The target is the DUF3088 domain-containing protein from Novispirillum itersonii.

Target sequence: MARDILYLLHPAFASETGVRQFCPDCMIVEGLLATVPGLREGLDIRYVDFPRPRQAIVDFVGPEKQGCPLLIRDTPQGRTVTEDMTEILTCLVHAHGVPAARGRVVL

Starting nanobody (VHH), numbered sequentially along the chain: QVQLQESGGGVVGPGGSLRLACAFSGRALRIKYTAWFRQTPGEERDFVAAISAKDGGPSYGDFVEGRFTITRDNAKNTVNLQMNFLKPEDTADYYCAALFSEDKSSYKYYWGQGTQVTVSS

Co-folded model of the target and the binder:
């Protein structure tokens, strides 16, 4: 089966007004990638730039959701696409060997 | 449950045209979009086009470059993809998909069986 895909923003970017920013949820994922053995190899990690449209996402899954982190899971039955951080963390914990998140709801 | 059946695939030369059809049956009232995706061996399925069940509004992947047109025929319960100016890189299995919304942050596509398109010299 194909690996689960996570789209992330590059760690630092300029907003629409030129202000330097980072995506907090993307940084949570980066921290997990850096610390959980085998996690990066078990996922297909793809980086996109901040400005919309995020064409790599659109060309892969369509324009409906372009928020990051974006999780795409392919199964024989279909494809699930989510930008909900609780669902993403739940998948990482249950399917990718990530320890449970202290102090956050994981469903 | 909705059933999806693709047809219209085949072999054409560069610059040629094909018309794919997706026939669906079952409970179509829950579908938000009908879409086409494509896949080459060893690669992921990429978005090609979608058409809204609500208002018929089409969407396309940027690589389509105006060459494909998605339309819906409500009388025949089909969605069609007219593919013009075909290139060798358009060679792929083409899948019809039905999109169902799970919630505001997520959705699912369910696949058809696929139809092969081959663009060869």
């Amino acid at each position: 089966m194909a690996r689960d895909i996570l789209y992330l923003l590059h760690p630092a970017f300029a907003s629409e007004t030129g202000v330097r920013q980072f995506c907090p949820d993307c940084m949570i994922v980066e921290g997990l990638l850096a610390t959980v053995p085998g996690l990066r190899e078990g996922l297909d990690i793809r980086y996109v730039d901040f400005p919309r449209p995020r064409q790599a996402i659109v060309d892969f899954v369509g324009p409906e959701k372009q928020g990051c982190p974006l999780l795409i899971r392919d199964t024989p039955q279909g494809r699930t696409v989510t930008e909900d951080m609780t669902e993403i963390l739940t998948c990482l914990v249950h399917a990718h060997g990530v320890p449970a998140a202290r102090g956050r709801v994981v469903l | 449950q909705v059933q999806l059946q693709e047809s219209g695939g085949g072999v054409v030369g560069p610059g040629g045209s094909l018309r794919l059809a997706c026939a669906f049956s079952g409970r179509a009232l829950r579908i938000k979009y009908t879409a086409w995706f494509r896949q080459t061996p060893g690669e992921e399925r990429d978005f090609v086009a979608a058409i809204s069940a609500k208002d018929g509004g089409p969407s396309y992947g940027d690589f389509v470059e105006g060459r494909f047109t998605i339309t819906r025929d409500n009388a025949k319960n089909t969605v069609n993809l007219q593919m013009n100016f075909l290139k060798p890189e358009d060679t792929a299995d083409y899948y019809c998909a039905a999109l169902f919304s799970e919630d505001k942050s997520s959705y699912k596509y369910y696949w058809g069986q696929g139809t092969q398109v081959t663009v060869s010299s």

All structures and binding outcomes here are computed predictions, not measurements.

## Variant 1: Y109I

The starting nanobody is the first template, the design against which a variant is compared. Y109I replaces a CDR3 tyrosine whose backbone hydrogen-bonds to that of target R79. The replacement is predicted to be favorable for binding and enters the template. I109 keeps the bond and also packs against R79, although binder W111 loses contact with target G78. A β-branched side chain probably suits this strand-like pairing.

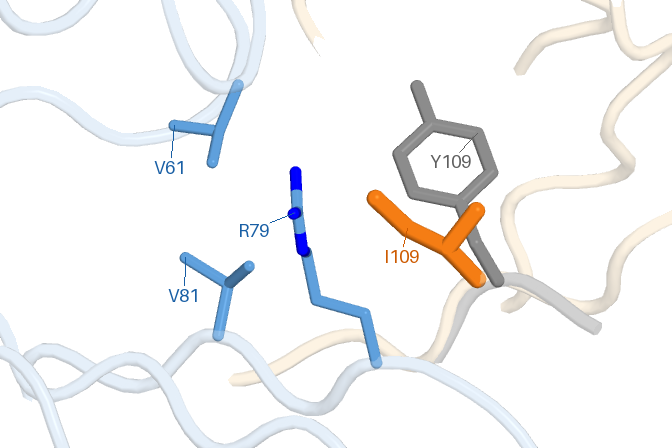
Y109I with target V61, R79 and V81, showing the old side chain in gray, the new one in orange and target residues in blue. Only one of the repeated predictions is pictured each time, with dashes for its possible hydrogen bonds; the text counts only contacts that most of the models share.

## Variant 2: S106K

S106K replaces a CDR3 serine that rests against target T82 and hydrogen-bonds to T82 and E87. As far as binding the target goes, S106K is predicted to be strongly detrimental, and it is dropped. The variant cannot be placed reliably on the target. Despite the acidic residues nearby, lysine may be too long for this site.

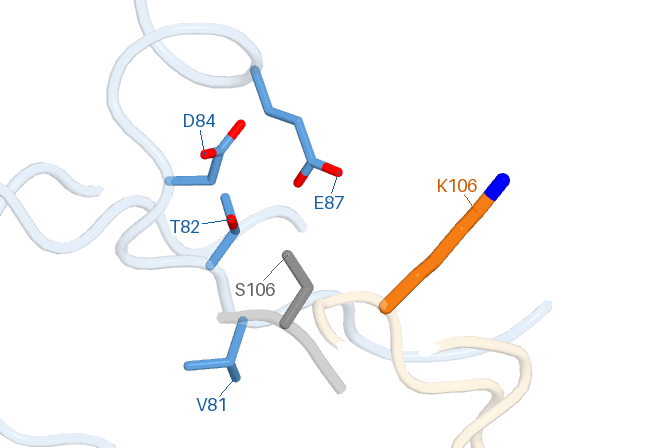
S106K overlaid on the template's pose, with target V81, T82, D84 and E87.

## Variant 3: S105K

S105K alters the adjacent CDR3 serine, which pairs with the backbone of target E83 and lies against E83 and D84. Predicted affinity increases relative to the template, and the replacement is kept. K105 makes the same contacts, so the gain plausibly comes from a positive charge beside two carboxylates, although no salt bridge appears.

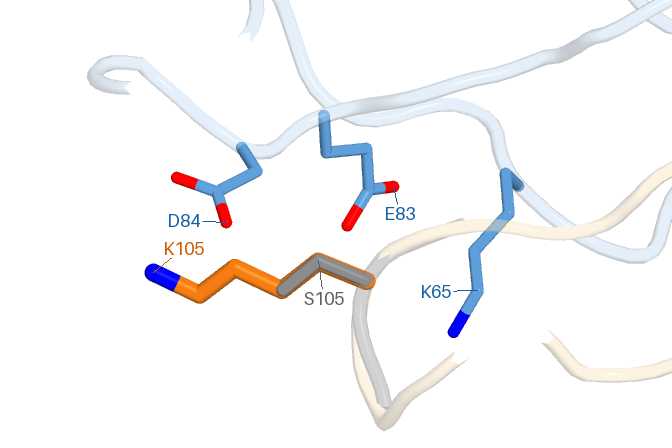
S105K with target K65, E83 and D84.

## Variant 4: I109W

I109W replaces the CDR3 isoleucine that meets target R79 through packing and a backbone hydrogen bond. It is predicted to be highly unfavorable for binding, and I109 stays. No dependable bound arrangement emerges. Since tyrosine is accommodated here and isoleucine fares better, the larger indole may crowd the backbone pairing.

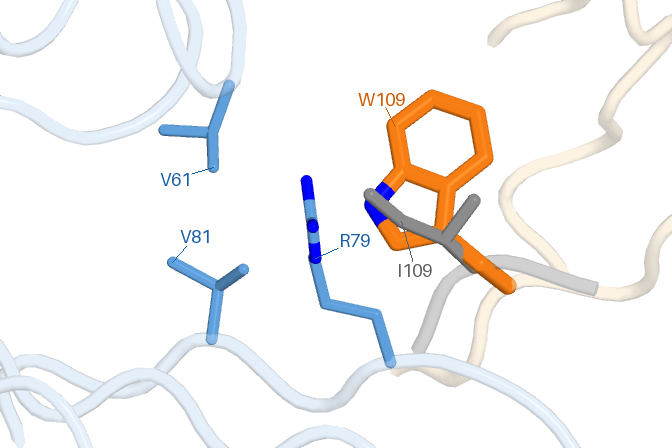
I109W overlaid on the template's pose, with target V61, R79 and V81.

## Variant 5: K108I

K108I replaces a CDR3 lysine lying against target T80. For binding the target, the change is modelled as beneficial, and it joins the template. I108 retains the contact, and binder Y110 now reaches target Q77. Isoleucine may pack more neatly against threonine and steady the extended backbone.

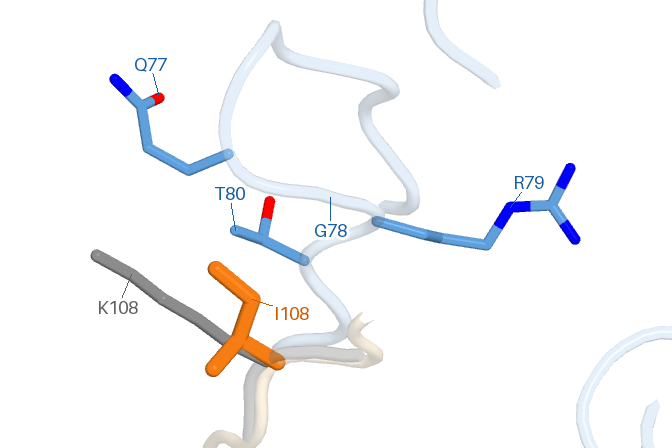
K108I with target Q77, G78, R79 and T80.

## Variant 6: S52Y

S52Y replaces a CDR2 serine that has no persistent target contact. Computed affinity falls sharply relative to the template, which keeps S52. Y52 hydrogen-bonds to target E64, and binder F47 and L99 gain packing on target V58 and E64, respectively. However, binder Y33 loses its hydrogen bond to E64, and framework R45 and F47 lose backbone bonds to target R79 and F60. The added ring probably shifts the binder at the expense of these existing bonds.

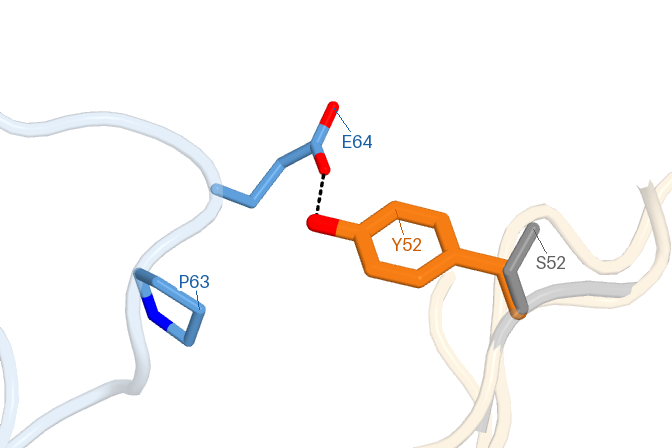
S52Y with target P63 and E64.

## Variant 7: Y107D

Y107D replaces a CDR3 tyrosine that packs against target E64, K65 and V81, hydrogen-bonds to the V61 backbone and pairs backbones with V81. The replacement is predicted to be very unfavorable for binding and is discarded. The model finds no convincing placement for the variant. Aspartate likely leaves the ring's space unfilled while bringing a negative charge near target E64.

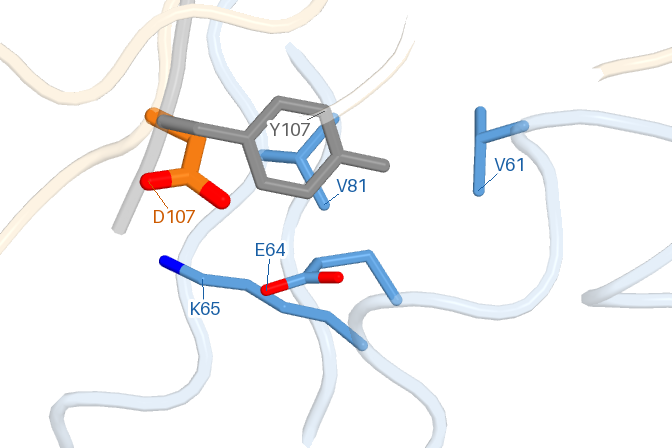
Y107D with target V61, E64, K65 and V81.

## Variant 8: E102D+I109G

E102D+I109G changes two CDR3 residues: E102 has no lasting target contact, while I109 packs and pairs with target R79. As far as binding goes, the pair is expected to be severely detrimental, and neither is kept. The bound position is uncertain. Glycine may remove packing and loosen the paired backbone, but its effect cannot be separated from that of E102D.

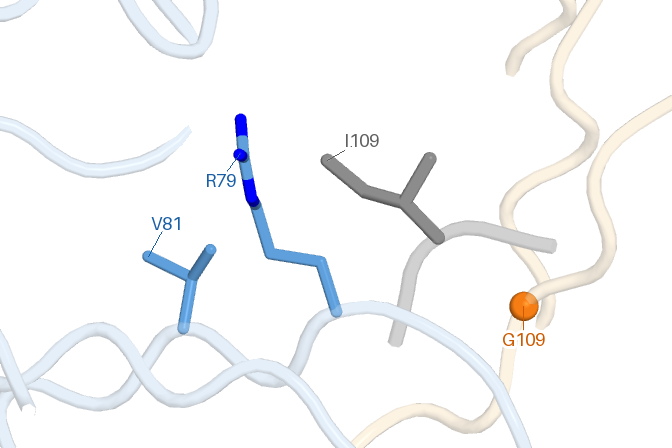
I109G overlaid on the template's pose, with target R79 and V81.

## Variant 9: T34L+D103T

T34L+D103T replaces a CDR1 threonine without stable target contact and a CDR3 aspartate close to the like charges of target D84 and E87. Predicted affinity rises, and both replacements enter the template. L34 makes no regular contact either, T103 only grazes E87, and binder S106 loses its hydrogen bonds to target T82 and E87. Relief of charge repulsion is a plausible cause, although T34L may also contribute.

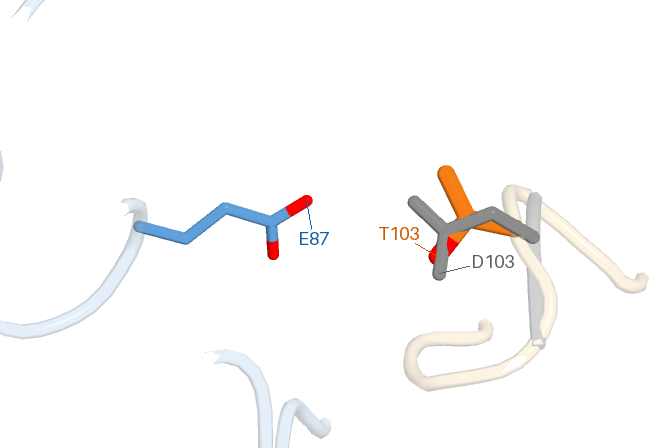
D103T with target E87.

## Variant 10: S106M+I109Y+Y110D

S106M+I109Y+Y110D alters CDR3 residues that touch target T82, R79 and Q77, respectively. The combination is predicted to be strongly unfavorable for binding, leaving the template unchanged. No trustworthy complex is obtained. Y109 is compatible with the starting interface, so added bulk at 106 or loss of the ring at 110 may matter more, but neither is isolated.

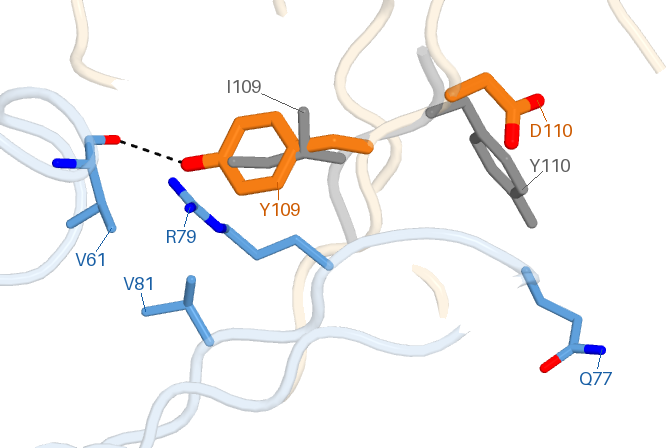
I109Y+Y110D with target V61, Q77, R79 and V81.

## Variant 11: Y107R

Y107R replaces the CDR3 tyrosine seated among target V61, E64, K65 and V81. In terms of target binding, it is modelled as highly detrimental, and Y107 is retained. R107 holds no consistent contact, and binder I108 and Y110 lose their packing on target T80 and Q77. With aspartate also faring poorly, the site appears to need an uncharged packing surface.

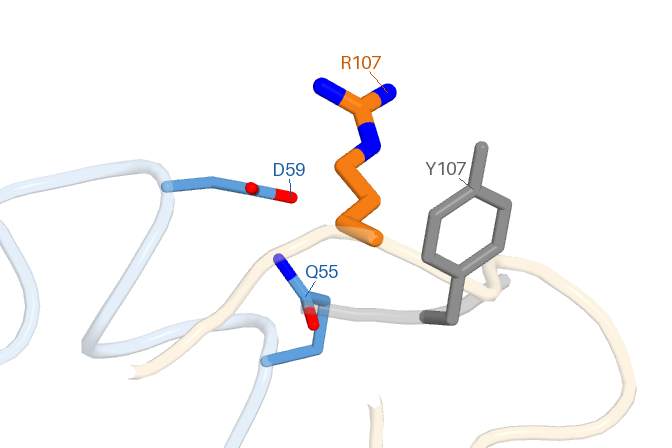
Y107R with target Q55 and D59, the template overlaid on the variant's pose.

## Variant 12: L29D+K32L+E102L

In L29D+K32L+E102L, only K32 of CDR1 starts with a steady contact, a salt bridge to target E64; L29 in CDR1 and E102 in CDR3 have none. Computed affinity increases over the template, and all three replacements are carried forward. L32 packs against E64, L102 brushes target T80, and framework F47 gains contact with target V58 and D59. Added packing may outweigh the lost salt bridge, though no single replacement can be credited.

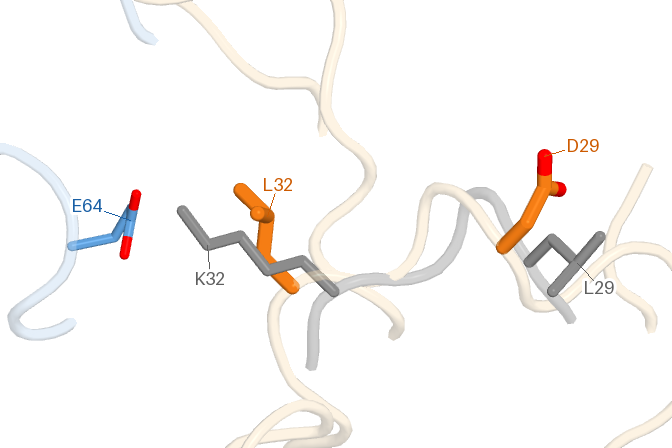
K32L+L29D with target E64.

## Variant 13: R30N+K104S+Y107I

R30N+K104S+Y107I changes a CDR1 arginine with no sustained contact and two CDR3 residues: K104, whose backbone bonds to target K65, and Y107, which contacts target V61, E64, K65 and V81. The set is predicted to be unfavorable for binding and is not adopted. S104 keeps its bond, and I107 preserves the tyrosine's contacts except the hydrogen bond to V61. Binder Y33 gains a bond to target E64, while binder S59 leaves target P63. The missing tyrosine hydroxyl may be responsible, as may the removal of two positive charges.

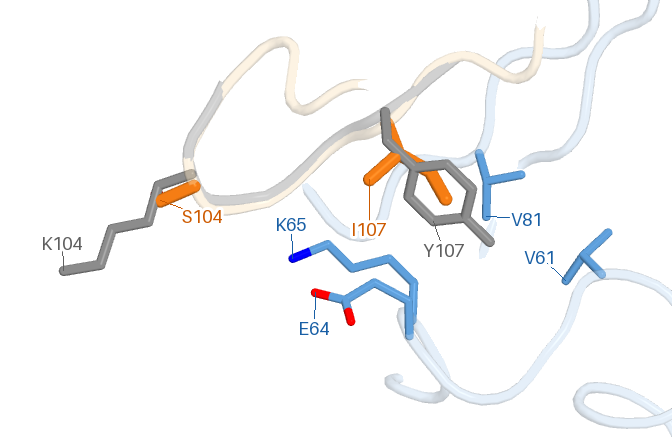
Y107I+K104S with target V61, E64, K65 and V81.

## Variant 14: K105E+Y107H

K105E+Y107H replaces the CDR3 lysine beside target E83 and D84 and the tyrosine among target V61, E64, K65 and V81. As far as binding the target goes, the pair is predicted to be very detrimental and is set aside. The model settles on no reliable pose. Glutamate probably repels its acidic neighbors, and histidine may fill the tyrosine site poorly; their separate effects are unknown.

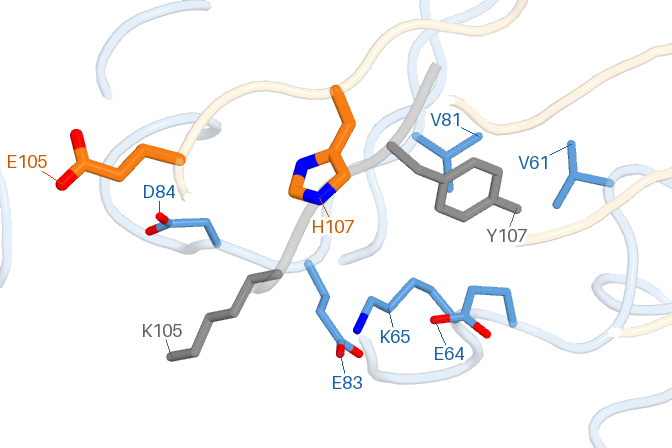
Y107H+K105E overlaid on the template's pose, with target V61, E64, K65, V81, E83 and D84.

## Variant 15: F100Y

F100Y adds a hydroxyl to a CDR3 phenylalanine with no persistent target contact. Predicted affinity roughly matches that of the template, which keeps F100. Y100 does not engage the target either, which probably explains the lack of effect.

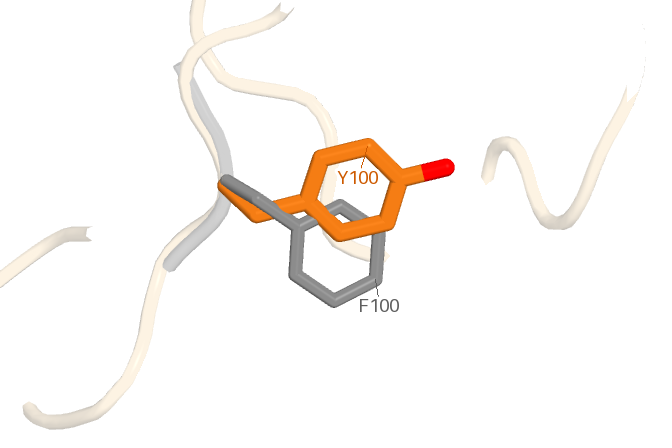
F100Y, with no target residue near enough to be drawn.

## Variant 16: S106R+Y107F+I108W

S106R+Y107F+I108W spans three CDR3 positions. S106 touches target T82, Y107 contacts target V61, E64, K65 and V81, and I108 lies against target Q77, G78 and T80. The combination is computed to be strongly unfavorable for binding and is rejected.

R106 adds a salt bridge to target E87, W108 extends to target R79, and binder Y33 and K105 gain hydrogen bonds to target E64 and T82. F107 keeps its packing and backbone pairing but cannot bond to V61, and binder F47 loses packing on target V58 and D59. These losses may outweigh the gains, but the contacts do not readily explain so large a drop.

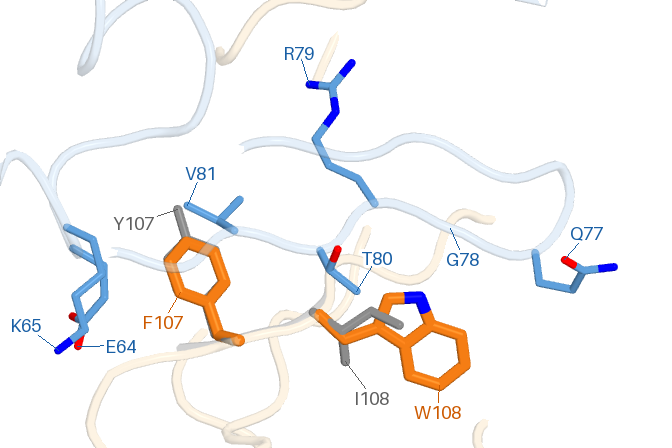
Y107F+I108W with target E64, K65, Q77, G78, R79, T80 and V81.

## Variant 17: L32I

L32I replaces the CDR1 leucine resting against target E64. For binding the target, it is predicted to be about neutral, and L32 remains. I32 packs on the same residue, and binder Y33 gains a hydrogen bond to it. The position appears to accept either aliphatic isomer.

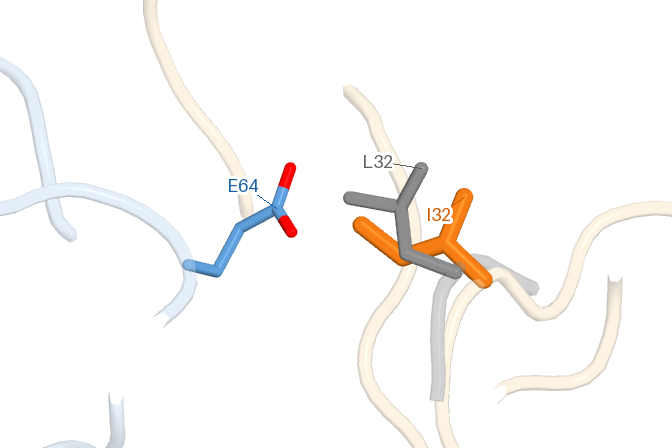
L32I with target E64.

## Final design and target preferences

The best design carries L29D+K32L+T34L+E102L+D103T+S105K+K108I+Y109I. Its interface is modelled with confidence, and its predicted binding is far better than that of the starting nanobody.

Final sequence: QVQLQESGGGVVGPGGSLRLACAFSGRADRILYLAWFRQTPGEERDFVAAISAKDGGPSYGDFVEGRFTITRDNAKNTVNLQMNFLKPEDTADYYCAALFSLTKKSYIIYWGQGTQVTVSS

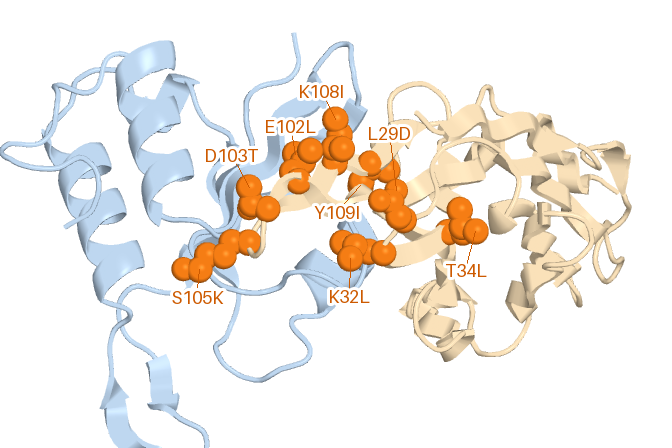
The final complex, with the target in pale blue, the binder in pale orange and side chains that differ from the start as orange spheres.

The predictions favor a CDR3 that runs along target Q77 to D84, with binder positions 105, 107 and 109 pairing with the backbones of target E83, V81 and R79. They prefer lysine at 105 beside the acidic patch, a small serine at 106, tyrosine at 107 for both packing and hydrogen bonding, and isoleucine at 108 and 109. An uncharged residue at 103 and an aliphatic one at 32 also fit, although both arrive in combined replacements. Framework F47, never varied, supports a second contact area along target V58 to P63.

The predictions disfavor a charge at 107, a long side chain at 106, tryptophan at 109 and tyrosine at 52. Glycine at 109 and acidic residues at 105 or 110 are suspect, but appear only in combinations. Against this target, an added hydrogen bond or salt bridge appears to be worth less than preserving the backbone pairing and the packing around it.